Design review of a minibinder against bacterial methylenetetrahydrofolate reductase

The starting design was a 67-residue minibinder that lay along an exposed strand of a bacterial methylenetetrahydrofolate reductase.

Target sequence: MDFVRKVDGEVKVLAGIVPVVSARMAEYMNENVPGIFVPQDIIDEMKGVPKGKRVKKGIEVAARIIRKIKEEKICDGVHIMFIGREERIPEILEAAELL

Starting design: NSGYAIWDFERESAVVLFQSEDRDVAERFLEALRRLAEARGAPGFEAELDEGGRVRAYLESRRLPPQ

Predicted complex (target, then binder):
Amino acid sequence: MDFVRKVDGEVKVLAGIVPVVSARMAEYMNENVPGIFVPQDIIDEMKGVPKGKRVKKGIEVAARIIRKIKEEKICDGVHIMFIGREERIPEILEAAELL
Amino acid sequence: NSGYAIWDFERESAVVLFQSEDRDVAERFLEALRRLAEARGAPGFEAELDEGGRVRAYLESRRLPPQ
């Protein structure tokens, strides 16, 4: 999902990134949060993850999506919102190879 | 806690905002960003932590296009 934001008097299109940390979270967001779509293959990928490893897997999946968006030039940037785990945002920046 | 990061692919830079009612959490967040920037040799890193536990940071990547 794209997000439009003005930066320095220019309009930039940002992809909103909300990492999911479980299949249940992804299903909830698809059903209850307008404007959010988590593809089924990502939901299925999260279903195979042991309980203690889900947050790290969610970070890795989000990082993969960000790298794809940058490589394919789909958007001008990303807006990363790690709901409930905001202190782990630096791990996403690192995993996505943005720094 | 609350926060987000906006990364600009053209500028290869981020603005990061974070806030916590626990100042120690906010300090650890700022240190995590600083350590990452230092480990990656980021040419620009500026950050502030205020009395209310709000962190505002700006980071630049070494991946800027060559001129």
């Amino acid at each position: 999902m794209d997000f439009v934001r003005k930066v320095d008097g220019e309009v930039k299109v940002l992809a909103g990134i909300v990492p999911v940390v479980s299949a249940r979270m992804a299903e909830y967001m698809n059903e209850n949060v307008p404007g959010i779509f988590v593809p089924q293959d990502i939901i299925d990928e999260m279903k195979g993850v042991p309980k203690g490893k889900r947050v790290k897997k969610g970070i890795e999946v989000a990082a993969r999506i960000i790298r794809k968006i940058k490589e394919e030039k789909i958007c001008d940037g990303v807006h990363i919102m790690f709901i409930g785990r905001e202190e782990r945002i630096p791990e996403i920046l690192e995993a996505a190879e943005l720094l | 806690n609350s926060g987000y990061a906006i990364w600009d692919f053209e500028r290869e830079s981020a603005v990061v905002l974070f806030q916590s009612e626990d100042r120690d959490v906010a300090e650890r967040f700022l240190e995590a960003l600083r350590r990452l920037a230092e480990a990656r040799g980021a040419p620009g890193f500026e950050a502030e932590l205020d009395e209310g536990g709000r962190v505002r940071a700006y980071l630049e990547s070494r991946r800027l296009p060559p001129q």

All structures and changes in binding described here were computed, and none was confirmed by measurement.

The binder's first strand extended the target's sheet, with A5, Y7's forerunner W7, and the following loop residue F9 making backbone hydrogen bonds to target I80, V78 and D76, respectively. The binder's first helix covered target P90, E94 and L99, while its loop around E10 faced target K12. Below, residues belong to the binder unless marked as the target's.

E10->L was predicted to reduce affinity relative to the parent sequence, at this point the starting design. Glutamate had formed a salt bridge with target K12, despite lying near target E10. Leucine only grazed target K12 and D76, so the bridge was probably worth more than the relief from like charge.

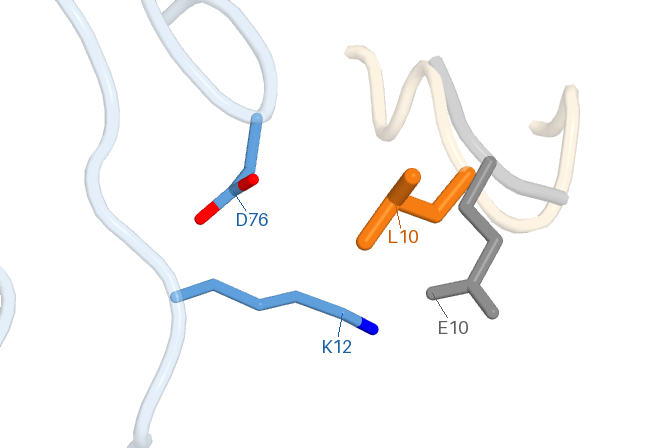
E10->L beside target K12 and D76, with the old side chain gray, the new one orange and target residues blue. In every panel, a dashed line is a polar contact in that particular model; the text follows the consensus of the predictions, so the two can differ.

Bearing W7->Y, the binder was modelled as binding about as strongly as the parent sequence, which was retained. Tyrosine kept the strand pairing with target V78 and the contact with target L98. It gave up target L99 but hydrogen-bonded to the backbone of target L98, apparently an even trade.

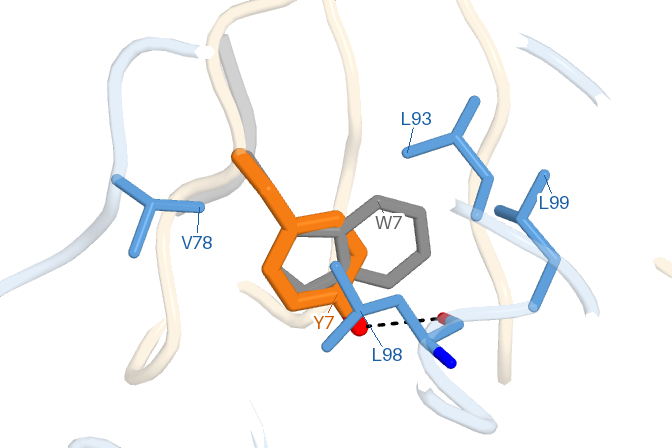
W7->Y with target V78, L93, L98 and L99.

With G3->E, Y4->V, E12->W and R40->E, the binder was expected to bind far less tightly, and it could not be placed reliably. In the parent sequence, Y4 had rested against target H79, while E12 and R40 had formed salt bridges with target K70 and E94. The new glutamates could have been repelled by target E86 and E94, but no single cause was isolated.

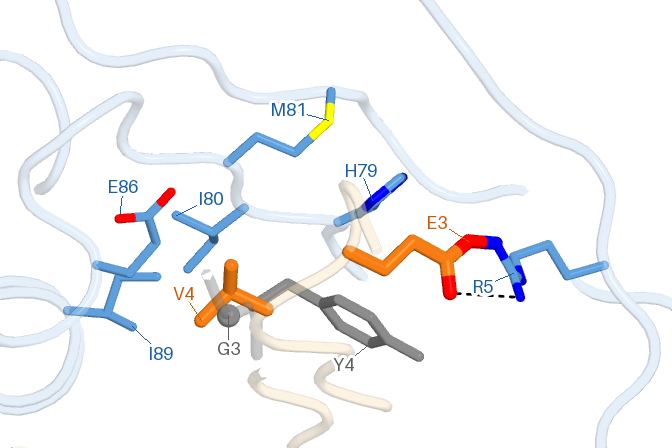
Y4->V and G3->E with target R5, H79, I80, M81, E86 and I89.

The F9->Y variant was inferior to the parent sequence in predicted binding. Phenylalanine had nestled among target I69, K70, D76, G77, V78 and L98. Tyrosine kept all but the last and hydrogen-bonded to the backbone of target I66. That bond may not have repaid the cost of burying a hydroxyl in a largely nonpolar pocket.

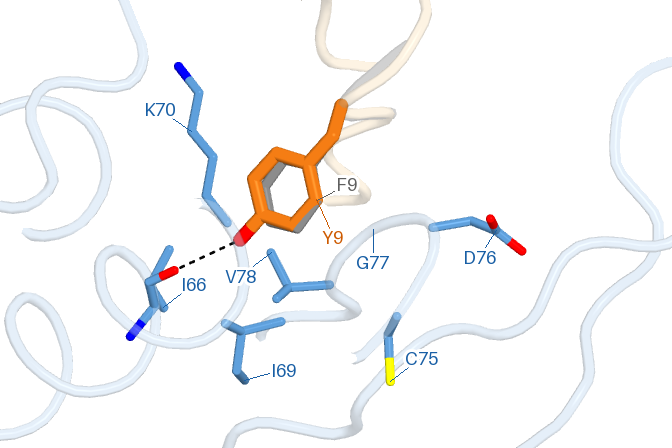
F9->Y among target I66, I69, K70 and C75 through V78.

The computed effect of F18->Y with L33->I was detrimental. Position 18 still lay against target E86 and E87, and position 33 against target P90, so the contacts did not explain the loss. Isoleucine's branching suits a helix less well than leucine's, though neither replacement was tested alone.

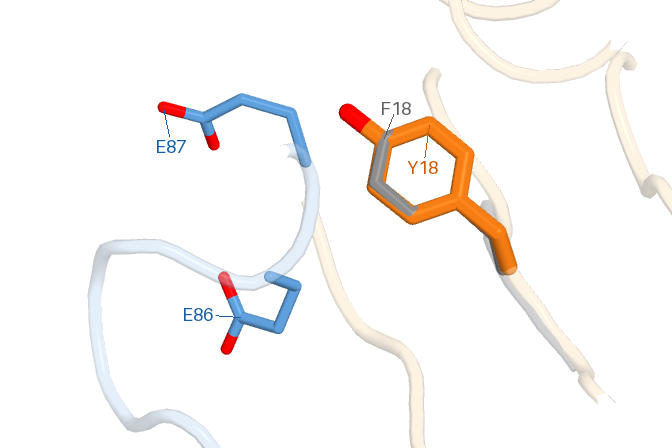
F18->Y beside target E86 and E87.

Once Y4->M, F9->Y, F18->Y and L59->K were introduced, the predicted interaction weakened greatly and no dependable arrangement emerged. F9->Y had already been unfavorable alone. This variant also removed the ring beside target H79 and put a charge where L59 had met target L99, either of which could have added to the cost.

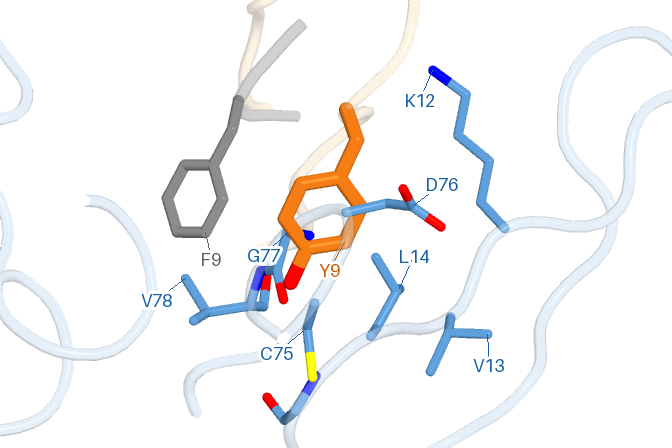
F9->Y, with the variant laid onto the earlier design's pose, near target K12 through A15 and C75 through V78.

V16->L was predicted to leave affinity about the same, and it was not kept. Valine, on the second strand, had only brushed target L93. Leucine also reached target I89, but both contacts were probably too light to matter.

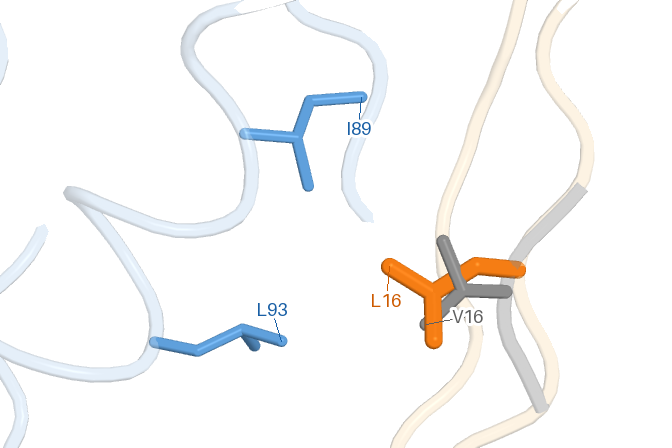
V16->L near target I89 and L93.

Bearing G3->I, the binder was computed to bind much less strongly, with its position on the target left uncertain. Glycine had sat at the start of the pairing strand, in faint contact with target E86 and I89. There may have been no room for a large side chain, which would also fit the earlier variant containing G3->E.

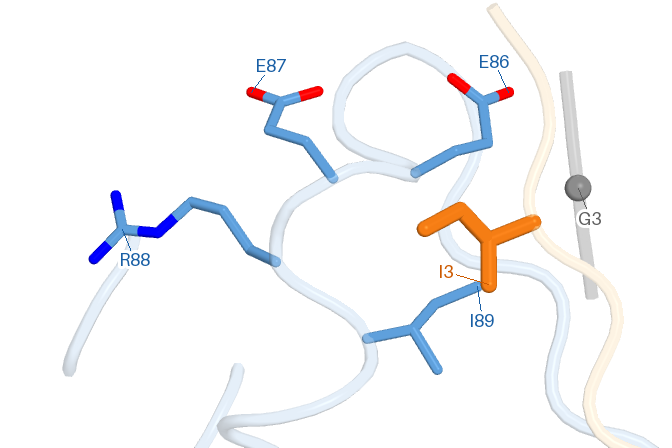
G3->I, with the variant laid onto the earlier design's pose, near target E86 through I89.

With E10->M and L36->F, the binder was expected to bind less tightly. Phenylalanine added target L93 to the helix's contacts with target E94 and L99. Methionine lost the salt bridge to target K12, as leucine had, and the bridges from E12 and R40 also disappeared. The ring's own effect could not be separated from these losses.

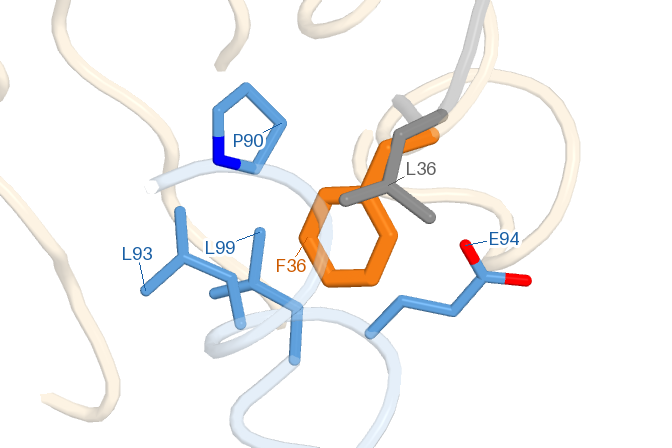
L36->F with target P90, L93, E94 and L99.

The variant combining A5->S, E10->L, E12->D and L33->H was far inferior in predicted binding, and its docking was unreliable. It repeated the unfavorable E10->L and shortened the side chain that had reached target K70. It also put polar groups on the pairing strand at target I80 and over target P90, where nonpolar ones had been.

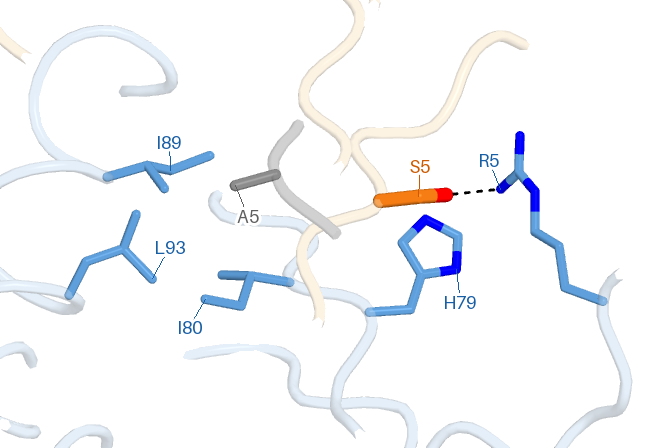
A5->S with target R5, H79, I80, I89 and L93.

The modelled effect of R11->N, L33->N, R40->W and L59->I was strongly detrimental, leaving no trustworthy complex. The arginines that had paired with target D8 and E94 were gone, and a polar asparagine replaced the leucine covering target P90. Any of these might have contributed, as might the change beside target L99 at position 59.

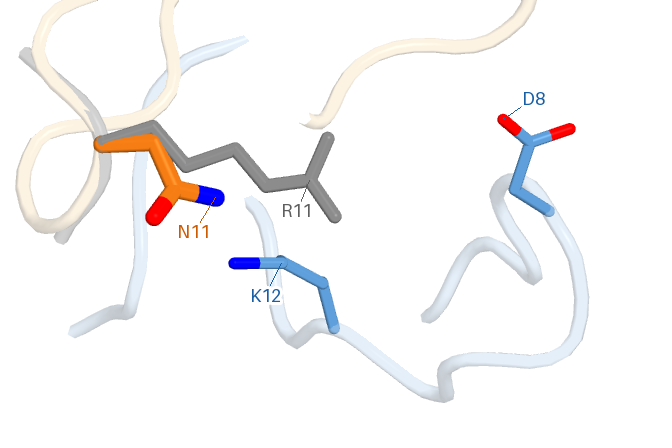
R11->N near target D8 and K12.

Once I6->W, W7->F, L36->F and S61->L were introduced, the computed interaction weakened sharply. Tryptophan at position 6 met target L14 instead of target R5 and H79. F7 held the strand pairing but lost target L99, and F36 added target L93. L61 traded serine's hydrogen bond with the backbone of target L98 for contact with target L99. The new nonpolar contacts apparently did not offset the losses.

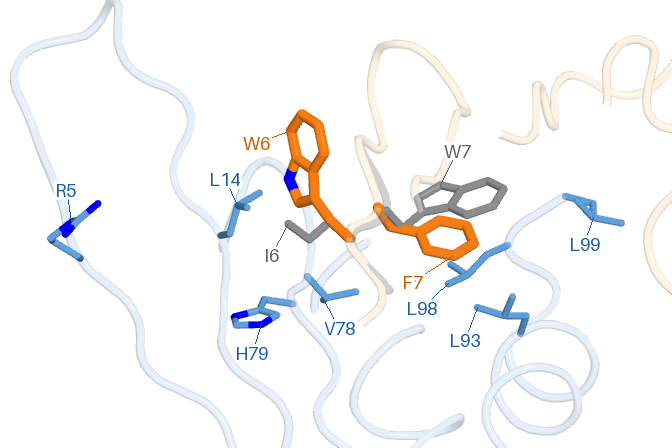
W7->F and I6->W with target R5, L14, V78, H79, L93, L98 and L99.

A5->F was predicted to reduce affinity. The backbone bond to target I80 survived, and the ring reached into target I80, I89, I92, L93 and L98. These added contacts did not account for the outcome, although a bulky ring could have crowded the space between the target's strand and helix.

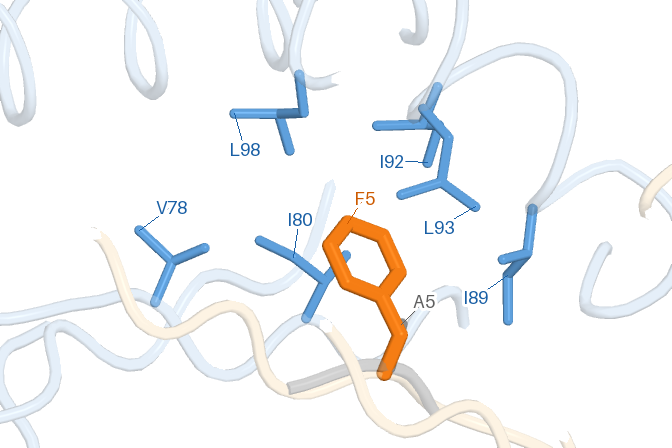
A5->F among target V78, I80, I89, I92, L93 and L98.

Bearing N1->S, the binder was modelled as binding more strongly, and this variant became the parent sequence. Asparagine had only skimmed target E86 and E87, whereas serine hydrogen-bonded to target E86. A short hydrogen-bond donor seemed well suited to this acidic patch.

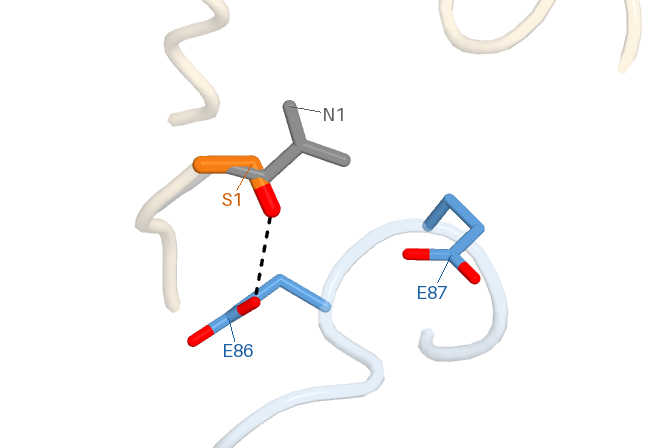
N1->S beside target E86 and E87.

With S2->N and R11->Q, the binder was expected to bind about as tightly, and neither replacement was kept. Position 2 remained in slight contact with target E86. Glutamine lost the salt bridge to target D8 but also removed a positive charge near target K12, and the two effects may have cancelled.

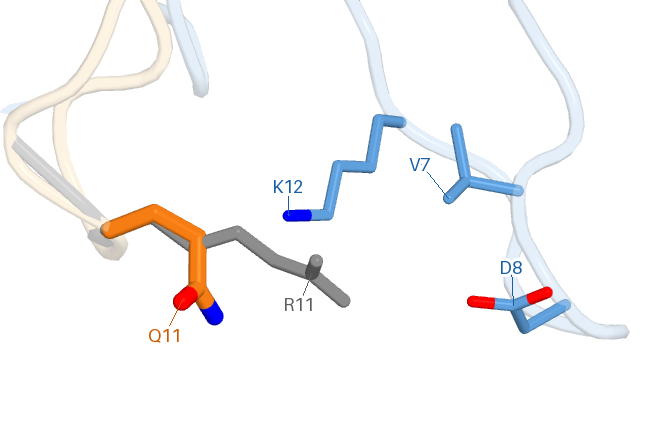
R11->Q with target V7, D8 and K12.

The variant with S2->N, A5->L, A37->Y and R63->Y was far inferior in computed binding. L5 pressed against target I89 and L93 and Y37 reached target L99, while Y63 made no lasting contact. The E12 bridge to target K70 and the L59 contact with target L99 were lost. Crowding at position 5 would fit the A5->F result, but was not isolated here.

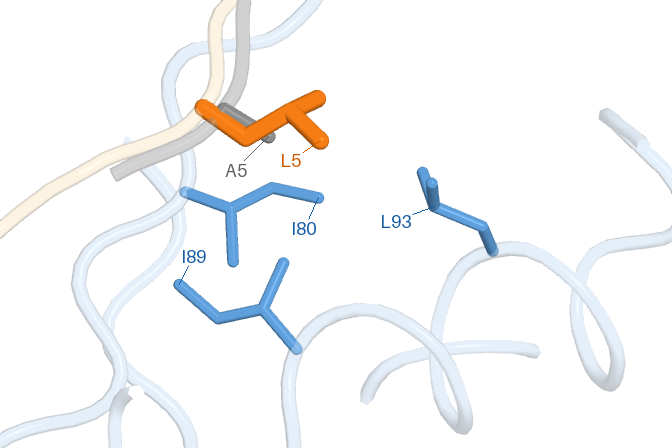
A5->L with target I80, I89 and L93.

The predicted effect of Y4->F, D8->Q, R40->S and R63->S was detrimental. F4 still rested against target H79, but Q8 and S40 lost the salt bridges to target K12 and E94, and S63 had no steady partner. E10 also came near the like charge of target D76. Poorer charge pairing was a plausible cause.

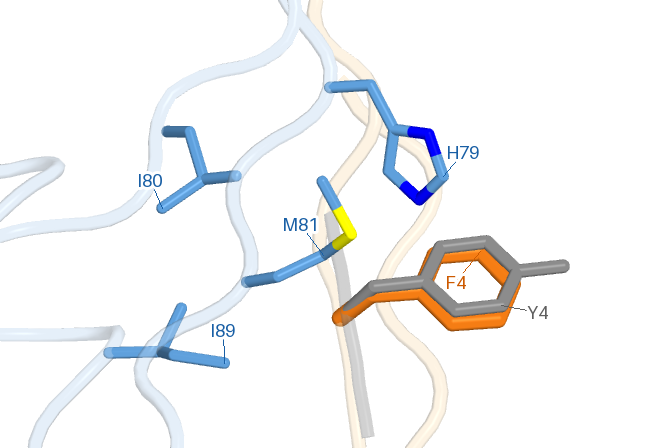
Y4->F with target H79, I80, M81 and I89.

Once W7->Y and A42->L were introduced, the modelled interaction strengthened, and both entered the parent sequence. Tyrosine again exchanged target L99 for a hydrogen bond to the backbone of target L98. Leucine, in a loop where alanine had made no steady contact, now covered target L99. Since W7->Y alone had been neutral in the starting design, the gain likely came from L42 or from the pairing. It came despite loss of the E12 bridge to target K70.

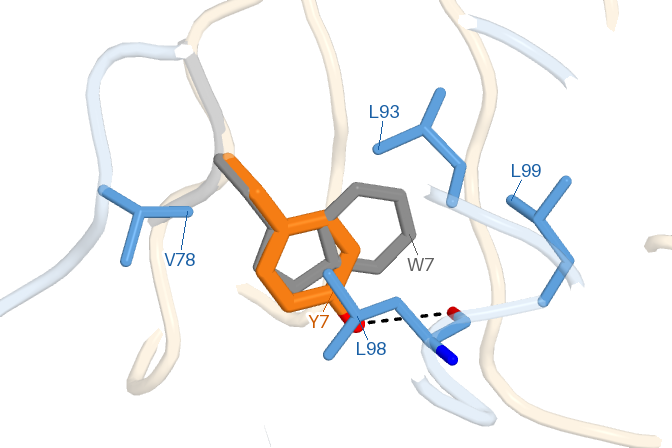
W7->Y alongside target V78, L93, L98 and L99.

I6->D, E21->P, G41->R and L64->R together were predicted to enhance affinity, and all were carried forward. Isoleucine had lain against target L14 and H79. Aspartate kept target L14, hydrogen-bonded to target H79 and formed a salt bridge with target R5, while the R40 bridge to target E94 lapsed. The other replaced positions made no steady target contact, so D6 was the likeliest contributor, though indirect effects could not be excluded.

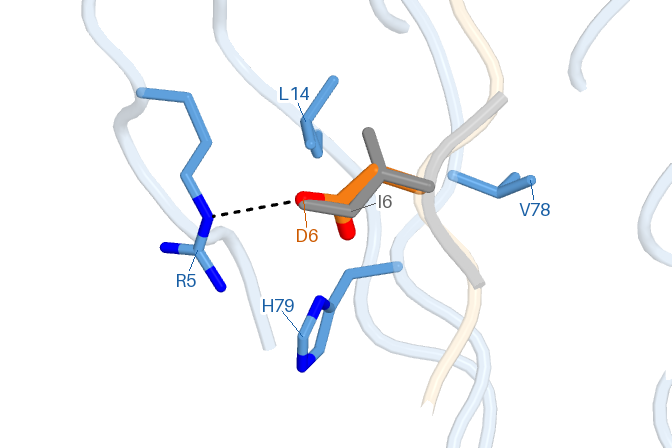
I6->D with target R5, L14, V78 and H79.

That variant was the best overall, with a confidently modelled interface and far better predicted binding than the starting design. It carried N1->S, I6->D, W7->Y, E21->P, G41->R, A42->L and L64->R.

Final design: SSGYADYDFERESAVVLFQSPDRDVAERFLEALRRLAEARRLPGFEAELDEGGRVRAYLESRRRPPQ

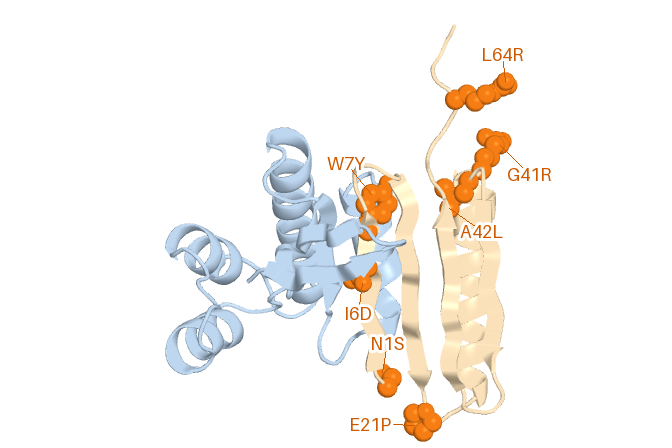
The whole final complex, with the target pale blue, the binder pale orange and side chains that differ from the start as orange spheres.

For this target, the predictions favored a strand paired through positions 5, 7 and 9 with target I80, V78 and D76. They preferred glycine at 3, alanine at 5 and phenylalanine at 9, and accepted either tryptophan or tyrosine at 7. Around that strand, they favored serine at 1 for target E86 and glutamate at 10 for target K12. Grouped replacements also pointed, less certainly, to aspartate at 6 for target R5 and H79, aspartate at 8 for target K12, and leucines at 33 and 42 over target P90 and L99. The salt bridges to target K70 and E94 appeared dispensable. The predictions argued against bulk at 3 or 5, a hydroxyl on the ring at 9, and giving up the acid at 10 for a nonpolar side chain.